The target is the spore cortex-lytic enzyme from Rhodobacterales.

Target sequence: MRTVITAILAATLSASFAAADTSATGKDGAEQPKTIVLFDGKSLREIFAPRKKAPTKITYSRAFVDSLPKVETKLRSDAVVCLAEALYFEARGESVKGQFAVAEVIMNRAEHGSFPDTVCGVINQGTASGRKYQCQFTYNCDGVTNRIHEKDAYERVVKVAHMSLDGAPRGLTDGATHYHTKAVNPRWSRTFPRTTTIGVHHFYRMPTRLTQN

Starting binder sequence: SLREFLSQRYNLKELRDDPQKLMKIYLQGYFALEDRGLAGADDPEFQQFQKEFRELQEQIRKLP

Folding the sequences together gives this model.
Amino acid sequence: MRTVITAILAATLSASFAAADTSATGKDGAEQPKTIVLFDGKSLREIFAPRKKAPTKITYSRAFVDSLPKVETKLRSDAVVCLAEALYFEARGESVKGQFAVAEVIMNRAEHGSFPDTVCGVINQGTASGRKYQCQFTYNCDGVTNRIHEKDAYERVVKVAHMSLDGAPRGLTDGATHYHTKAVNPRWSRTFPRTTTIGVHHFYRMPTRLTQN
Amino acid sequence: SLREFLSQRYNLKELRDDPQKLMKIYLQGYFALEDRGLAGADDPEFQQFQKEFRELQEQIRKLP
């Protein structure tokens, strides 16, 4: 005859309490049939209906990225090629999340107003001078032939580039326009706000000249 | 099937020549499954989606 137990323990046994009967709706014991009928005509129409909202998240896993459709080299857009090369040379050893973060920086630069307004423009900034080490992306101007030896790593960053250009969520870096490895300390890192750290990179946002809109 | 559904909405030869559109279609399916909590690597619905999409992509590659 413990009415106190039922009143308080029932409240304590909801979403976070799996030791009692109340855990049935969670991921643990819920018997919700996730039916194979998702591939019937009605369900497919719902799946492929136009989306009302931008996606809020994606999976940052190698397995997901590797599952994306392969695109033949001749059919890749200039923007994809530019971005994939930048990701290859700048981030091929990073996690997929780190690769998306670098892609986000490049996209943020294209929108910032202080940089070229295209992805390829951002990536090739400084190359027109013909001077070594004047490029924003050093691999474009370091005097070394840009060879892609790690084919699997390259194909993965091609897929990351496709997703980034096709409107993948841009919530990793909080508007960052600059990044550096933890091993260096650029002058601008002392004045620009740090927005996040992902893998071996610190990310920073350059303030705009415009007021916040 | 996914192939039959998409062939009714798209010209499959155009998808072969427009890989951004093919990628957008894949992502649309992925995001719909993610919204339903069905896009985990171990979810049979996601595994079926991936399998059917790979098969579609192979068929598109083989078009004359």

All structures and changes in binding described here are computational predictions rather than experimental observations.

The first design makes the swap A32S in binder helix 3, where the alanine rests against target I47. Predicted binding is stronger, and this design becomes the current lead. S32 keeps the contact and adds a hydrogen bond to the I47 backbone, while the backbone of binder F31 gains one to target R51. A small hydroxyl probably suits this site by satisfying a backbone group without crowding it.

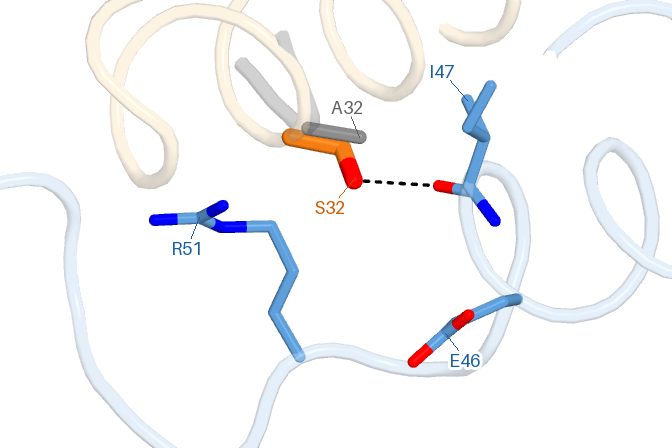
A32S with target E46, I47 and R51; close-ups show the old side chain in gray, the new one in orange and target residues in blue. The close-ups each come from a single predicted structure, whose polar contacts are dashed; the text follows the consensus of the predictions, so the two can differ.

Next, F31H changes the neighboring binder residue, which lies against target R51, P55, I58 and P169. The design ranks worse and is set aside. H31 retains P55 and I58 but loses P169 and R51, including the backbone hydrogen bond. The smaller, more polar ring may fill this site less well, and new contacts elsewhere with target F64 apparently do not compensate.

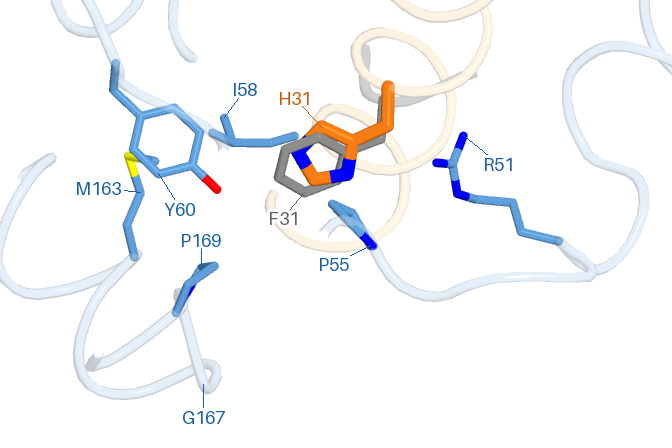
F31H among target residues including R51, P55, I58 and P169.

In binder helix 4, E52V replaces a glutamate that leans on target F39. The variant is a poorer predicted binder, so E52 stays. No reliable bound arrangement emerges, leaving the cause uncertain, although valine is shorter than glutamate and less favorable in a helix.

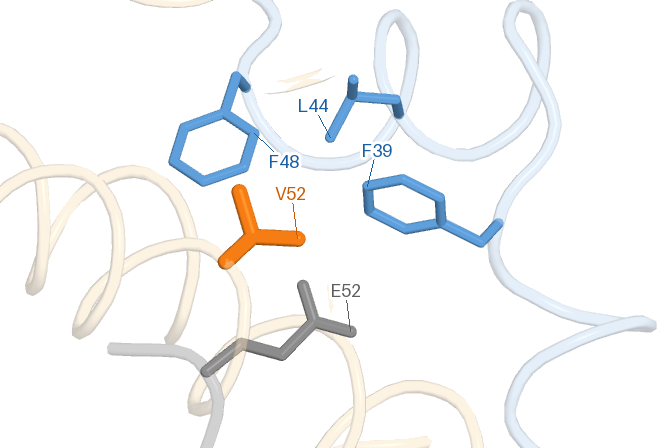
E52V with target F39, L44 and F48.

The swap K24N shortens a helix 3 side chain that contacts target D166. It is predicted to be neutral and is not carried forward. N24 only grazes D166, suggesting that the lysine's reach and positive charge contribute little here.

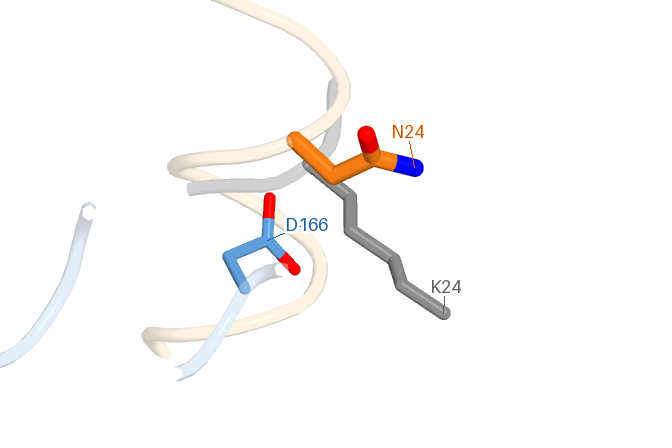
K24N beside target D166.

Near the start of helix 3, P19V replaces a proline nestled against target V71, L75 and H162. Predicted binding is far weaker, and the current lead stands. The variant cannot be placed on the target with confidence. Since valine is also nonpolar, the loss may reflect proline's compact ring or its constraint on the backbone.

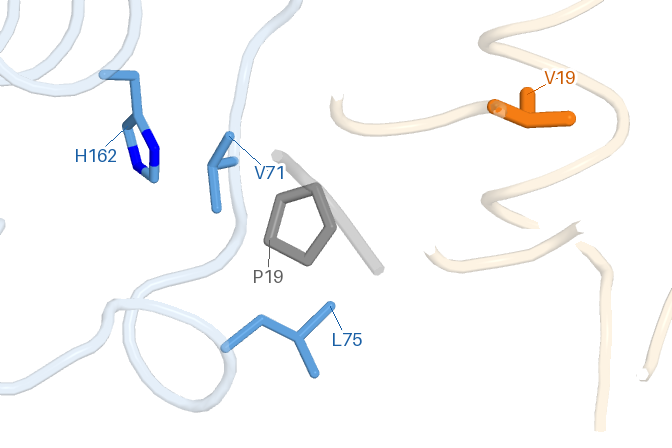
P19V laid onto the earlier design's pose, with target V71, L75 and H162.

The next design pairs Q20S and I25V in helix 3, where Q20 touches target D166 and I25 touches target F48. It comes out ahead in the prediction, and both swaps join A32S in the current lead. S20 forms a hydrogen bond to D166, V25 is almost out of reach of F48, and binder P19 loses target H162. The new polar bond plausibly outweighs the reduced packing, but neither swap is tested alone.

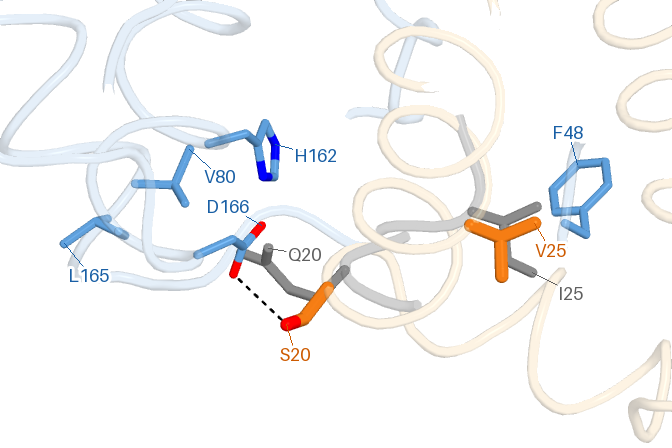
Q20S and I25V with target residues including F48, H162 and D166.

V25M and R36F together alter two helix 3 residues that only skim target F48 and E46, respectively. The design ranks far worse, and neither swap is kept. It has no dependable modelled placement, so contacts cannot explain the result. Extra length at position 25 or an exposed aromatic ring in place of a charge at 36 could be responsible.

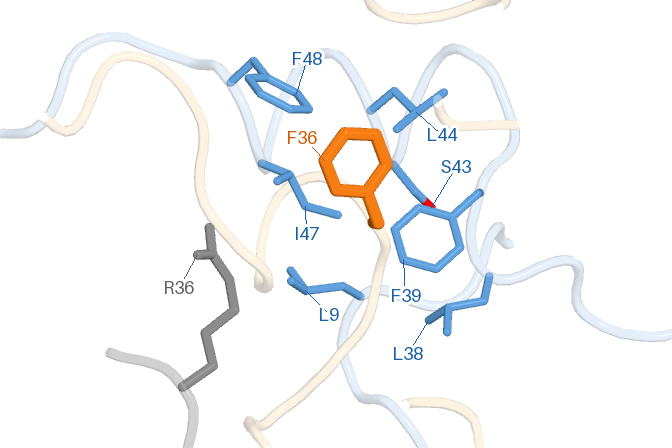
R36F laid onto the earlier design's pose, with target residues including L38, F39, I47 and F48.

In binder helix 1, L2Y replaces a leucine that sits against target F48. The swap is predicted to be strongly deleterious and is dropped. Y2 finds no consistent partner and the binder shifts, separating binder F5, E45 and Q57 from target R45, L38 and K70, respectively. The larger, hydroxyl-bearing ring probably cannot fit where leucine does.

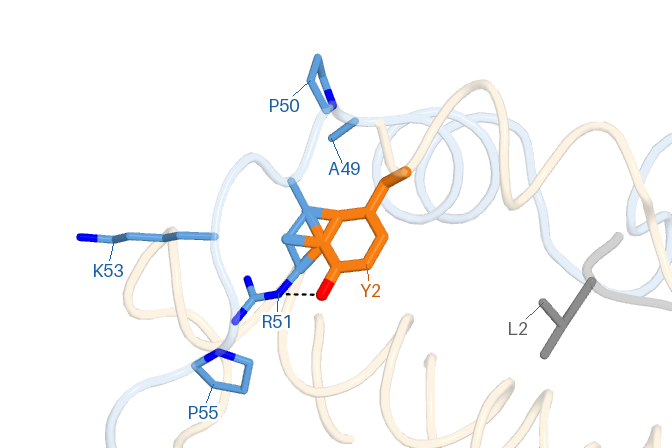
L2Y with the old binder laid onto the new pose, showing target A49, P50, R51, K53 and P55.

F46S and F53M remove two aromatic rings from helix 4, the former touching target S67 and the latter target P69. The result is a far poorer predicted binder, so both phenylalanines remain. Neither new side chain holds a stable contact with the target. Gains elsewhere, including binder L22 against target P69, seem unable to replace the lost ring packing, though the share of each swap is unknown.

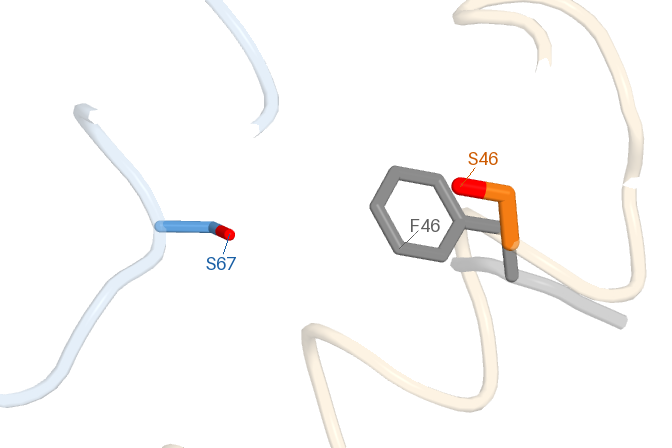
F46S beside target S67.

F31H is now made on the current lead carrying Q20S and I25V. Here F31 touches target R51, P55 and I58, and its backbone bonds to R51. Predicted binding is stronger, and H31 is carried forward. It keeps the backbone bond while giving up the packing, and binder Y30 gains a hydrogen bond to target T59. The same swap earlier cost the R51 bond and a contact with target P169, which this background already lacks. Those differences may explain the reversal, and they suggest that histidine's value depends on how the rest of the helix sits.

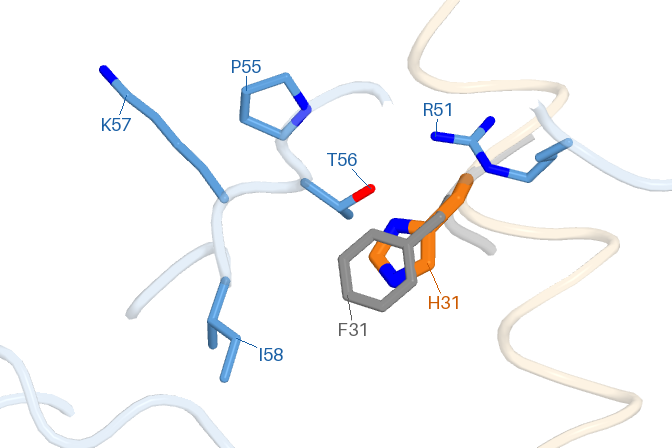
F31H with target R51, P55, T56, K57 and I58.

R9P changes a helix 1 arginine that has only marginal contact with target R45. This design comes out far behind in the prediction and is discarded. Its position on the target is unresolved. Proline lacks the backbone hydrogen that helical bonding needs, so it may distort the helix that presents binder L2 and F5.

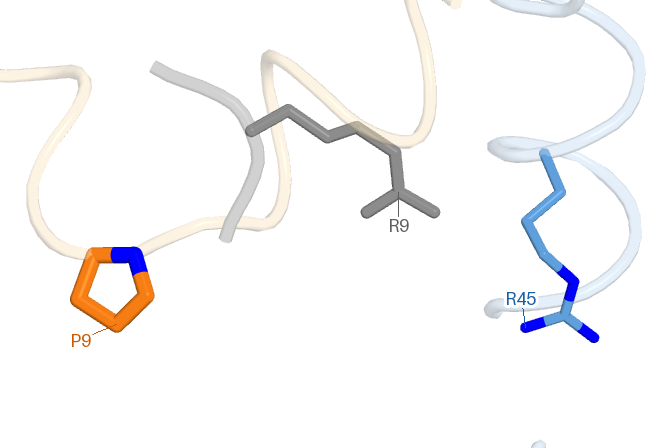
R9P laid onto the earlier design's pose, with target R45.

With F46R, a charged side chain replaces the helix 4 ring next to target S67. The design ranks about the same, leaving the current lead unchanged. R46 bonds to the backbone of target A63, binder S20 and M23 engage target H162, and binder F49 meets target F48. However, the bonds from binder Y30 and H31 to target T59 and R51 disappear, so gains and losses may cancel.

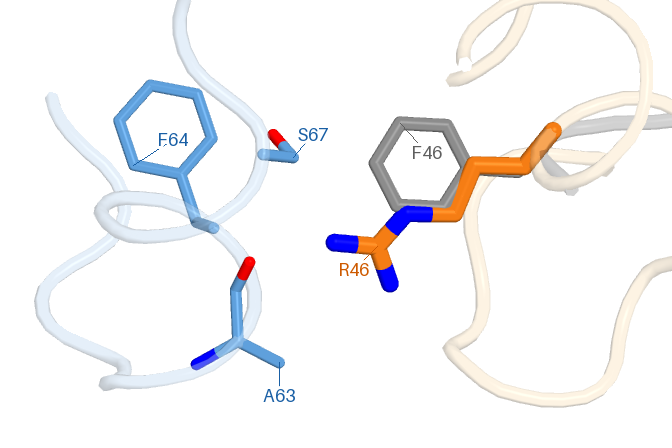
F46R with target A63, F64 and S67.

In helix 3, L22R replaces a leucine lying against target P69. Predicted binding is weaker, and L22 is retained. R22 forms a salt bridge with target E72 and a hydrogen bond to the backbone of target K70, while binder Q57 loses its own bond to that backbone. The arginine appears to trade one bond for another, and the salt bridge may not repay the lost nonpolar contact.

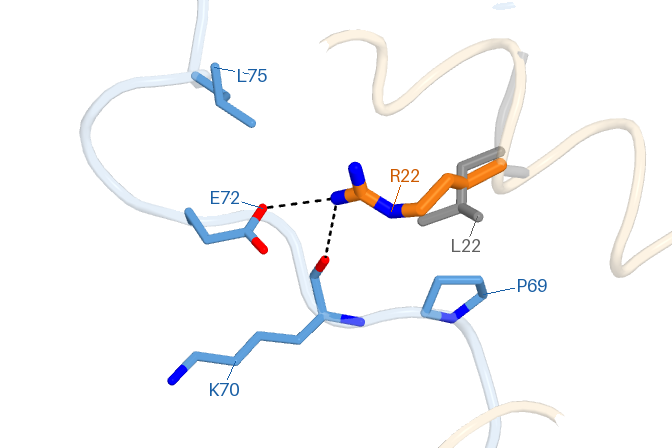
L22R with target P69, K70, E72 and L75.

Another design combines D17S in helix 2 with F49V in helix 4, where the original residues brush target L75 and F48, respectively. It ranks worse and is not adopted. S17 remains at the edge of L75, V49 meets target F39, and the binder moves. Binder M23 gains target H162, M163 and D166, but binder Y26, Y30 and H31 lose hydrogen bonds to the target's S67 backbone, T59 and R51. That disruption is a likely cause, though it cannot be assigned to either swap.

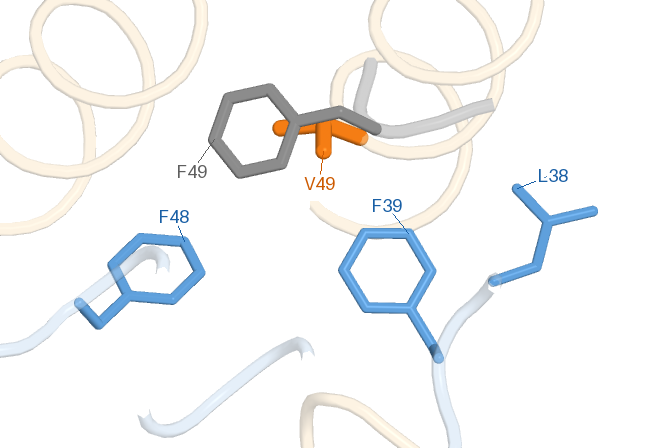
F49V with target L38, F39 and F48.

F5W and R16Q change a helix 1 ring seated against target L44, R45 and F48, and a helix 2 arginine that scarcely reaches target L75. The pair is predicted to be highly deleterious, and the current lead holds. No trustworthy complex is obtained. Tryptophan may be too bulky for the F5 site, but an effect of R16Q cannot be excluded.

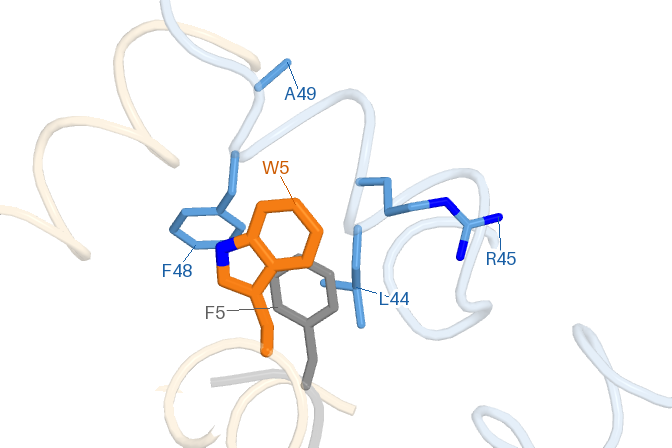
F5W laid onto the earlier design's pose, with target L44, R45, F48 and A49.

Q50V replaces a helix 4 glutamine in contact with target S67. The variant is a better predicted binder and becomes the current lead. V50 still touches S67. Elsewhere, binder S20 gains a hydrogen bond to target H162, and binder Q48 and F49 meet target L38 and F48, while binder L27 and Q57 lose target M163 and P69. Because position 50 keeps the same partner, the benefit may come from a compact side chain letting the surrounding interface settle.

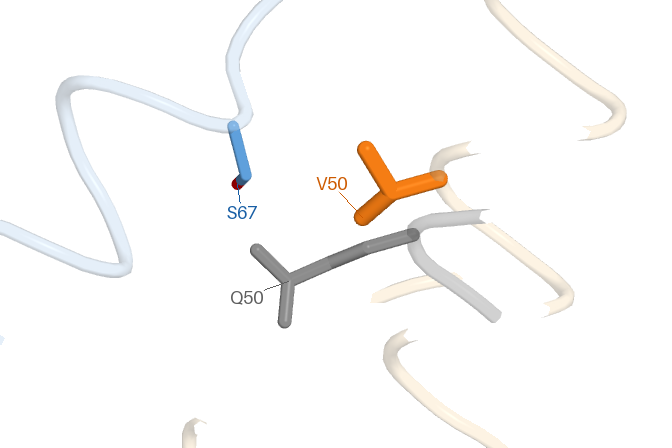
Q50V beside target S67.

This design is the best overall. It carries Q20S, I25V, F31H, A32S and Q50V, ranks far better than the start and has a confidently predicted interface.

Final binder sequence: SLREFLSQRYNLKELRDDPSKLMKVYLQGYHSLEDRGLAGADDPEFQQFVKEFRELQEQIRKLP

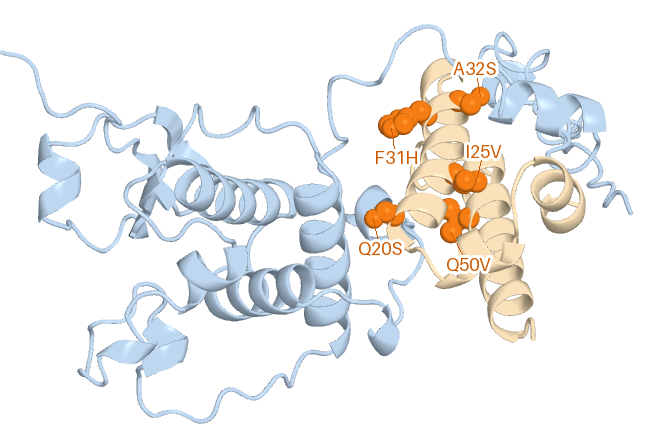
The whole final complex, with the target in pale blue, the binder in pale orange and side chains that differ from the start as orange spheres.

The predictions favor a binder that covers the target's nonpolar patches with closely fitting side chains. Binder L2, F5 and F49 gather around target F48, P19 meets target V71 and L75, and L22, Y26 and F53 cover target P69. Binder M23 and L27 lie on target L68 and F64. Beside target S67, compact valine is preferred to glutamine at binder position 50, while position 46 accepts phenylalanine or arginine.

Around this packing, the favored design places polar groups within bonding reach. Binder S32 bonds to the target I47 backbone, S20 (tested only with V25) to target H162 and D166, Y26 to target S67, and Y30 and E34 to target T59, while binder D35 pairs with target R51. Histidine at binder position 31 is favored only in the background containing S20 and V25.

The predictions argue against bulkier rings at binder position 2 and possibly 5, proline at 9, valine at 19 or 52, and removing the rings at 46 and 53 together. They also disfavor V25M with R36F, D17S with F49V, and exchanging the nonpolar contact of L22 for an arginine salt bridge.